The target is the substrate-binding protein-like domain-containing protein from Fodinibius roseus.

Target sequence: MTFDAYMGGSIVADHFVEKEYPSVGFIEGPSNKPGAQYRKNGFIDTLKNTSDVKVIWSNKGNYSIESGIKAFNNFEGLSAKPRAIFAADDATAVGFMESARERGYKFPEDIALAGYDDLPICEYHFPKITSVRTNFNKLANVVFNVLEEQSNEHITHERGLVSMLPVELVVRQSS

Starting minibinder sequence: SRRERRRRRLERYAAVADPILEELLNVLNEMDLSDDVKERIVRRILRQAISKLKARGIDIDEEEVMNVLMRAYERVRRR

A model of the two together, with the target as the first chain:
């Protein structure tokens, strides 16, 4: 079982297209995390297949606030700055946003930003952060279903039935 | 007996506990979370699942089921 990270990247791309952001950037997650690559591919493929929006910048990150800070330092040096940024995770998004805000950038007015995971910081931060929600209540349903099937003495559960758990975009102030 | 039925049910849960917690941790390990935060999330998920079992009328002792699942959590996270 897993969350649909490809769809997660795809729905951020759809959001940026709907907002009519003409150019975008992406801050990657670590290469040793399979979900990071799926997020990137969903985002890039959707933009390519459904729009004329150009990905004009990408930067390496590692799911840390520090990698978001470093990404902003690189962003600030660009001659052509992307109008919207998808950060592969919320911690990177926070690092990028706080560094940019220290330099006077406003979200979403100057730079739009979306993160991933919908961690609590997204709701409590100012501005509040748009993020892809991985809903833990759906995991509780999966656990319940497995245990419920074991409640009968004669039933064996087919463990390992793979399903992709849906994700959703929680739009807030940052985009 | 009721006690015997509960014990046999608990044994069946124990038999699937490690695979369940492996799957939960596989999902949570894709997120950049501290061990502390992961454990709190696991406990919350497990309590919700146990609550659903009770709401379905399944005769269980909540604390016994939680203990079985959390022992599996401890085994799996150390691997």
């Amino acid at each position: 079982m897993t969350f649909d990270a490809y769809m997660g990247g795809s729905i951020v791309a759809d959001h940026f297209v709907e907002k009519e952001y003409p150019s975008v950037g992406f801050i990657e997650g670590p290469s040793n995390k399979p979900g990071a690559q799926y997020r990137k591919n969903g985002f890039i493929d959707t933009l390519k297949n459904t729009s004329d929006v150009k990905v004009i910048w990408s930067n390496k990150g590692n799911y840390s606030i520090e990698s978001g800070i470093k990404a902003f330092n690189n962003f600030e040096g660009l001659s052509a700055k992307p109008r919207a940024i998808f950060a592969a995770d919320d911690a990177t998004a926070v690092g990028f946003m706080e560094s940019a805000r220290e330099r006077g950038y406003k979200f979403p007015e100057d730079i739009a930003l979306a993160g991933y995971d919908d961690l609590p910081i997204c709701e409590y931060h100012f501005p509040k952060i748009t993020s892809v929600r991985t809903n833990f209540n759906k995991l509780a349903n999966v656990v319940f279903n497995v245990l419920e099937e074991q409640s009968n003495e004669h039933i064996t559960h087919e463990r390992g039935l793979v399903s992709m758990l849906p994700v959703e975009l929680v739009v807030r102030q940052s985009s | 007996s009721r006690r015997e039925r509960r014990r046999r049910r608990l044994e069946r849960y124990a038999a699937v506990a490690d695979p369940i917690l492996e799957e939960l941790l596989n999902v949570l390990n894709e997120m950049d979370l501290s061990d502390d935060v992961k454990e709190r999330i696991v406990r919350r998920i497990l309590r919700q699942a146990i609550s659903k079992l009770k709401a379905r009328g399944i005769d269980i002792d909540e604390e016994e089921v939680m203990n079985v699942l959390m022992r599996a959590y401890e085994r799996v996270r150390r691997r």

All structures and mutation effects described here are computed predictions, not measurements.

The first mutant changes M to K at position 31 of the binder, and the predicted effect is strongly negative. M31, in the loop after the first helix, lies against the target's D117 and F136. With lysine there, the binder cannot be placed reliably. A positive charge might seem a good match for D117, but the hydrophobic contact with F136 probably matters more. The starting design remains the current lead.

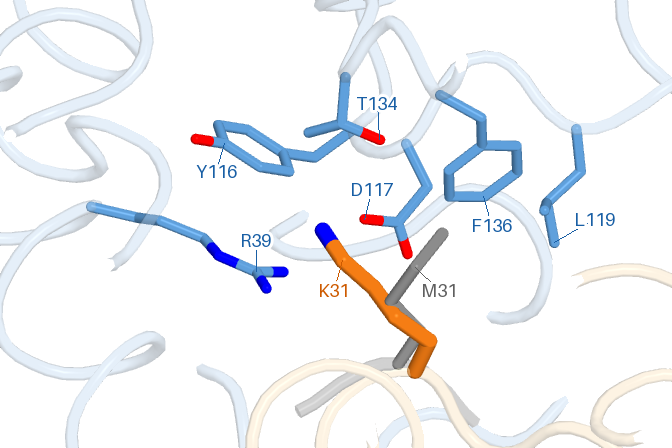
M to K at binder position 31, overlaid on the earlier pose, with the old side chain in gray, the new one in orange and target residues including D117 and F136 in blue. Each close-up shows one of several predicted models, with close polar atoms joined by dashes; the discussion ignores those that don't recur across predictions.

Changing D to S at position 32, in the same loop, is predicted to improve binding. Both side chains touch the target's Y63, but serine adds a hydrogen bond to its D89. Elsewhere, the backbone of binder E30 gains a hydrogen bond to target R39, and binder E23 and L24 reach target L161 and M1, respectively. Two nearby aspartates tend to repel, so a small, neutral hydroxyl plausibly suits this spot better. This mutant becomes the current lead.

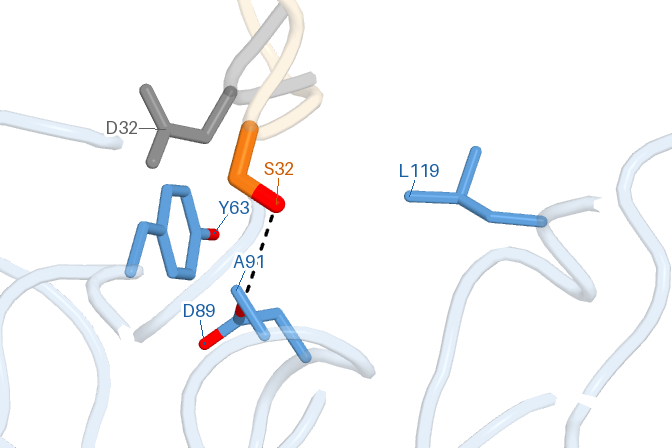
D to S at binder position 32, with target residues Y63, D89, A91 and L119.

With Y to F at position 13, the modelled interaction is essentially unchanged. On the first helix, Y13 rests against the target's L147 and Q150 and hydrogen-bonds to its S151. Phenylalanine loses that bond but touches the same residues, suggesting that the hydroxyl is dispensable. Binder S32 also switches its hydrogen bond from target D89 to the backbone of target Y63. The current lead keeps tyrosine.

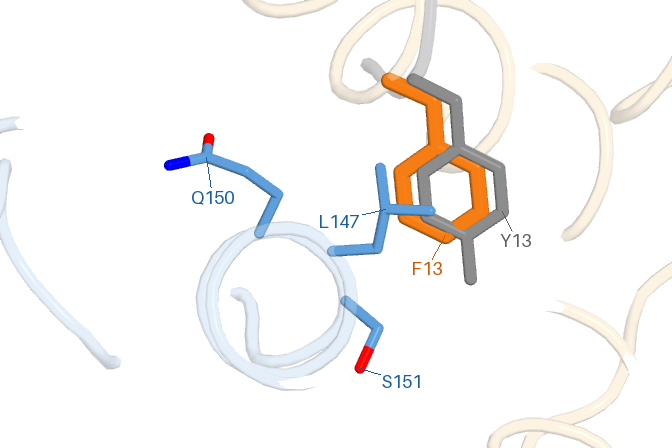
Y to F at binder position 13, beside target residues L147, Q150 and S151.

The next mutant combines I to D at position 20, I to Y at position 41 and K to I at position 52, and is far inferior by the score. In the current lead, I20 on the first helix covers the target's V143, V146 and L147. On the second helix, I41 meets target F136, while K52 lies along target F144 and hydrogen-bonds to target N141. The mutant yields no dependable complex. Burying aspartate among hydrophobic residues is a likely cause, although the bulkier tyrosine or the missing lysine could contribute. None of these mutations is kept.

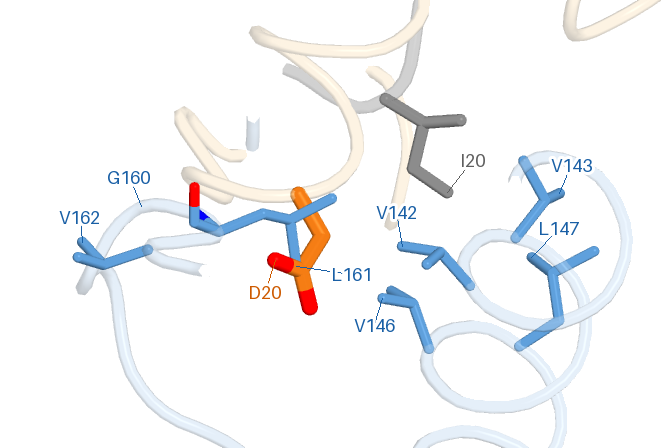
I to D at binder position 20, overlaid on the earlier pose, with target residues including V143, V146 and L147.

A mutant with L to F at position 24 is predicted to bind much more weakly. L24, on the first helix, fits against the target's M1, L139 and V143, whereas phenylalanine leaves the binder's placement uncertain. Both residues are hydrophobic, so the difficulty is probably the size and rigidity of the ring. Leucine stays.

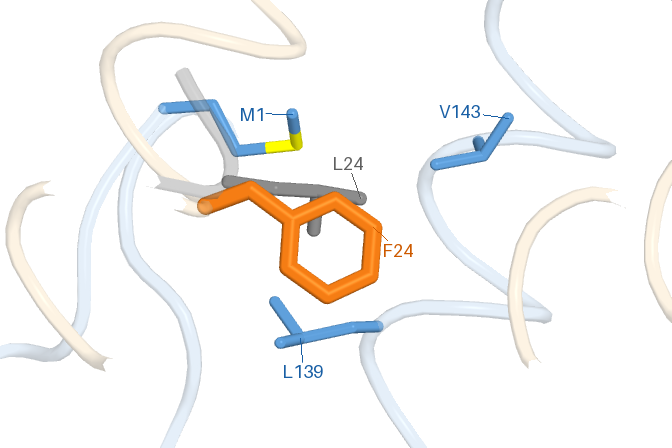
L to F at binder position 24, with target residues M1, L139 and V143.

Mutating R to I at position 9 has a neutral predicted effect. R9, early in the first helix, leans on the target's S151, which isoleucine only grazes. Binder R12 gains contact with target Q150, binder E23 loses target L161, and binder S32 again trades target D89 for the Y63 backbone. These shifts appear minor or mutually offsetting, and the mutation is not adopted.

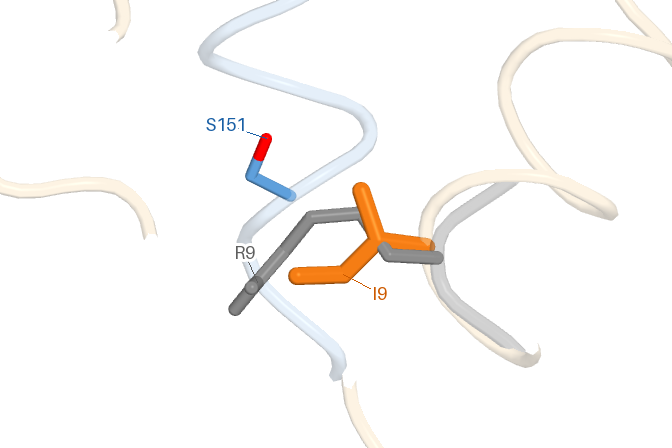
R to I at binder position 9, near target residue S151.

Combining L to M at position 28, S to L at position 32 and I to M at position 41 is predicted to impair binding. Both methionines touch target F136, as their predecessors do. L32 stays against target Y63 but cannot hydrogen-bond to D89, while binder E30 loses its bond to target R39 and binder L33 leaves target L119. The disturbed loop is a plausible cause, though the methionines may share the cost. The current lead stands.

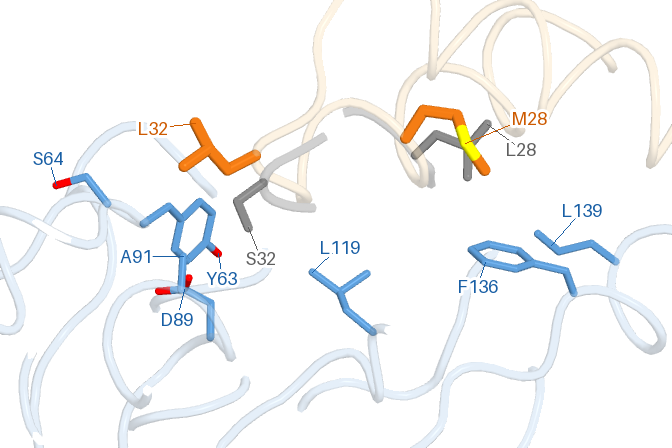
S to L at binder position 32 and L to M at position 28, with target residues including Y63, D89 and F136.

R to Y at position 9 is about level with the current lead by the score. Tyrosine gives up the contact with target S151 and finds no lasting partner, while binder R12 again settles against target Q150. Since charged, branched and aromatic residues fare alike, position 9 seems to contribute little. Arginine is retained.

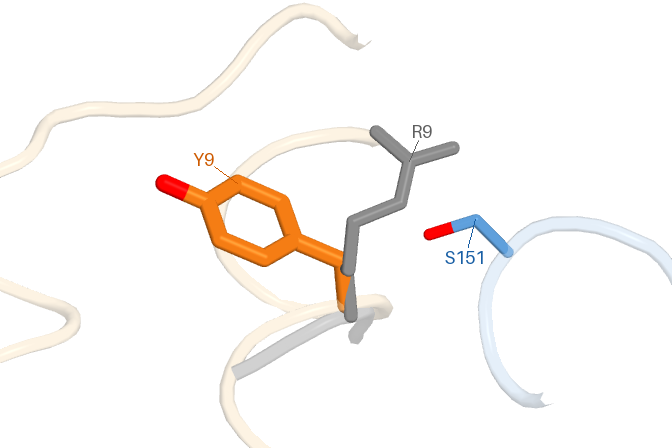
R to Y at binder position 9, near target residue S151.

One residue earlier, R to Q at position 8 makes no appreciable difference to predicted binding. Neither side chain consistently reaches the target, which probably explains why the charge is dispensable. The current lead is unchanged.

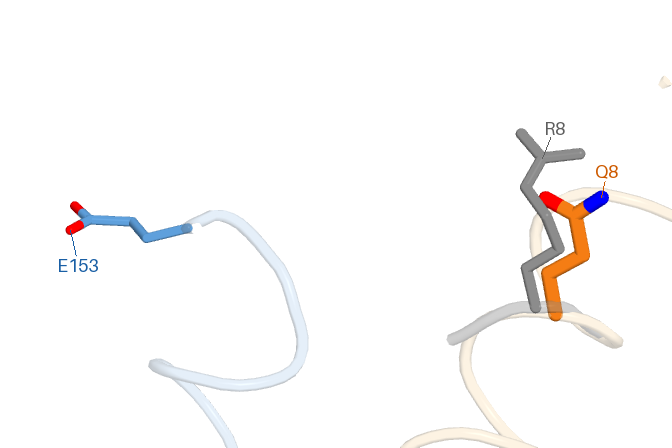
R to Q at binder position 8, shown with target residue E153.

When Y to F at position 13, M to Q at position 31 and S to D at position 32 are made together, the modelled interaction gets much weaker. F13 still touches the target's L147, Q150 and S151. Q31 keeps target F136 but loses D117, and D32 no longer holds target Y63 or D89. Binder N29 and E30 also lose their hydrogen bonds to the target's K33, G35 and R39. Because F13 alone is neutral, the loop mutations are the likely cause, though their shares cannot be separated. The mutant is set aside.

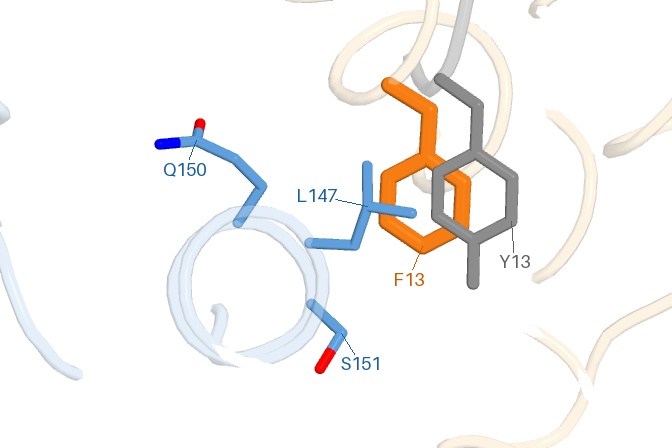
Y to F at binder position 13, with target residues L147, Q150 and S151.

For I to Q at position 45, the predicted effect is sharply negative. I45, on the second helix, sits against the target's F136, L139 and A140. Glutamine keeps the latter two and hydrogen-bonds to the A140 backbone, but loses F136, and binder S32 lets go of target D89. The new bond apparently cannot repay the cost of putting a polar amide in this hydrophobic patch. Isoleucine stays.

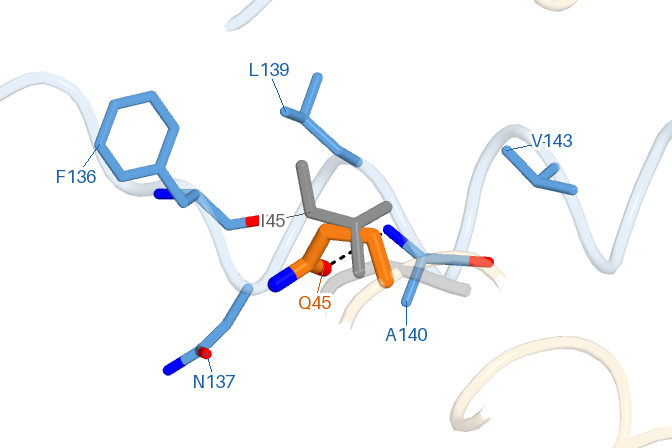
I to Q at binder position 45, with target residues including F136, L139 and A140.

A mutant carrying E to M at position 23, V to E at position 37 and R to Y at position 44 is predicted to bind more tightly. On the first helix, E23 touches the target's M1 and L161 and hydrogen-bonds to the M1 backbone; methionine instead lies against M1 and V142. On the second helix, Y44 gains a hydrogen bond to target N137 as binder Q48 loses its own, while neither residue at position 37 engages the target. Binder V16 and V27 also pick up target V146 and T2, respectively. Broader hydrophobic contact may explain the gain, but no single mutation can be credited. All three enter the current lead.

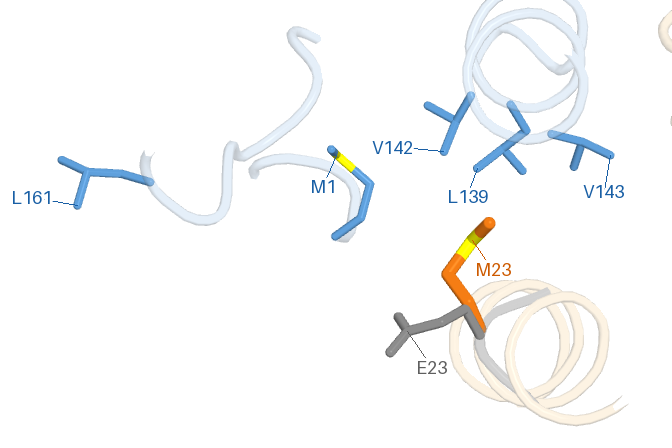
E to M at binder position 23, with target residues including M1, V142 and L161.

Changing I to R at position 45 is predicted to impair binding severely. Isoleucine's contacts with target F136, L139 and A140 give way to a complex with no trustworthy arrangement. Together with the glutamine mutant, this suggests that the site needs a nonpolar side chain. The mutation is dropped.

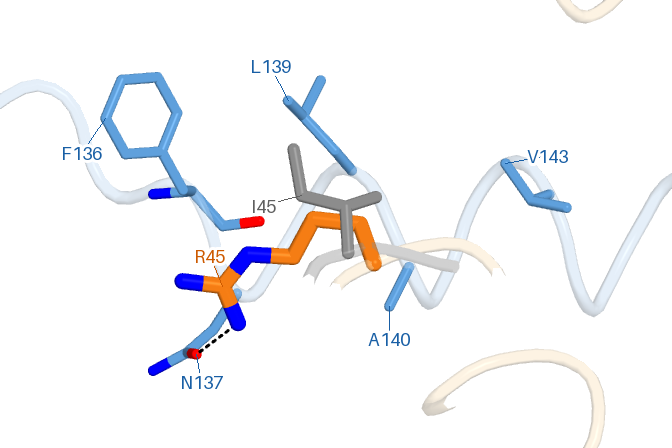
I to R at binder position 45, with target residues including F136, L139 and A140.

The mutant with E to R at position 11, M to E at position 23 and S to D at position 32 is inferior by the score. Position 11, on the first helix, has no regular target partner either way. E23 regains its earlier contacts but gives up target V142. D32 merely brushes target Y63 and A91, without the bond to D89, and binder E30 loses target R39. This agrees with the earlier preference for serine at position 32, although the other mutations may contribute. None is carried forward.

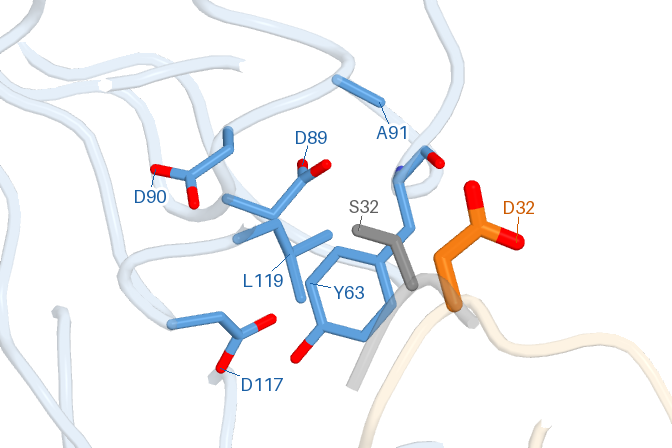
S to D at binder position 32, with target residues including Y63, D89 and A91.

With L to F at position 24, now alongside binder M23, the modelled interaction again gets far weaker. This time phenylalanine touches target L139 and V143, just as leucine does, and binder Y44 loses its bond to target N137. These contacts hardly explain so large a drop, though a poor fit of the ring would account for both attempts. The current lead keeps leucine.

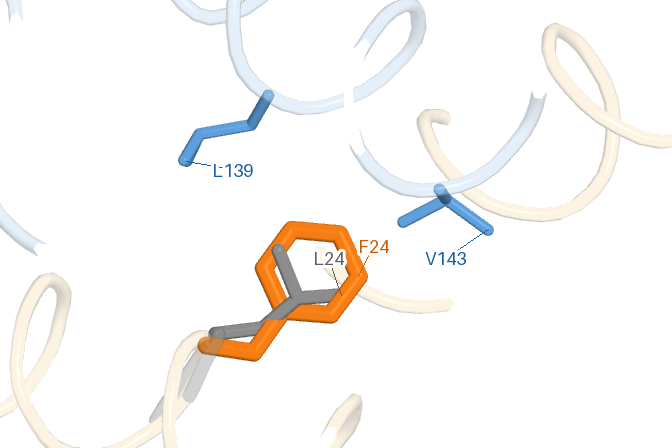
L to F at binder position 24, with target residues L139 and V143.

Mutating L to V at position 69 has a positive predicted effect. L69, on the third helix, only skims target L147, and valine has no consistent target contact. Binder I58 also loses contact with target E148. The contacts do not explain the gain; perhaps the smaller side chain lets the binder's helices settle differently. This mutant becomes the current lead.

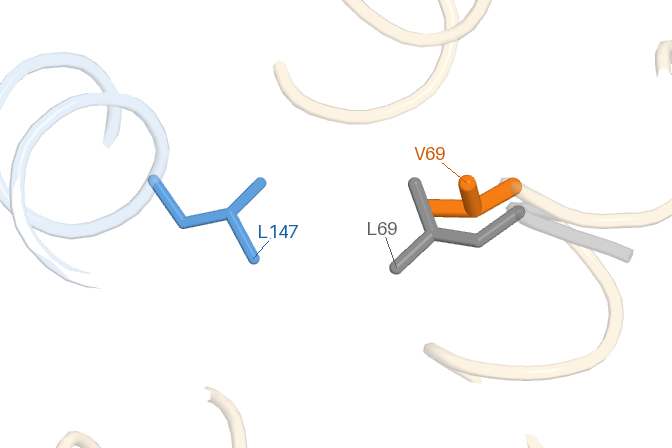
L to V at binder position 69, with target residue L147.

That lead is the best design overall, far superior to the start by the score and with a confidently predicted interface. It carries E to M at position 23, D to S at position 32, V to E at position 37, R to Y at position 44 and L to V at position 69.

Final minibinder sequence: SRRERRRRRLERYAAVADPILEMLLNVLNEMSLSDDEKERIVRYILRQAISKLKARGIDIDEEEVMNVVMRAYERVRRR

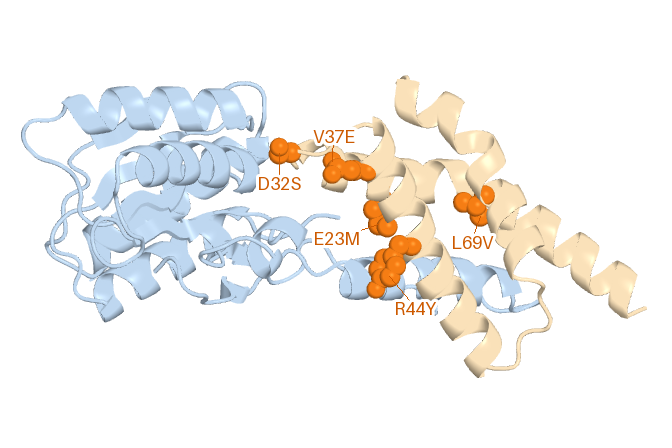
The final complex, with the target in pale blue, the binder in pale orange and the side chains that differ from the start as orange spheres.

The predictions favor a binder that covers the target's helix from F136 to L147 with hydrophobic side chains: I20, M23, L24, V27 and L28 on the first helix, and I41, I45, A49 and L53 on the second. Beside them, binder K52 hydrogen-bonds to target N141, and binder R56 forms a salt bridge with target E148. In the binder's loop, they favor methionine at position 31, against target D117 and F136, and a small, neutral serine at position 32, which bonds to target D89 or, in the final model, the Y63 backbone. Binder positions 8 and 9 tolerate the changes tried, position 13 accepts either tyrosine or phenylalanine, and valine is preferred to leucine at 69. The predictions argue against polar or charged residues at binder positions 31 and 45, phenylalanine at 24, aspartate at 32 and, less certainly, leucine at 32 or a charge at 20.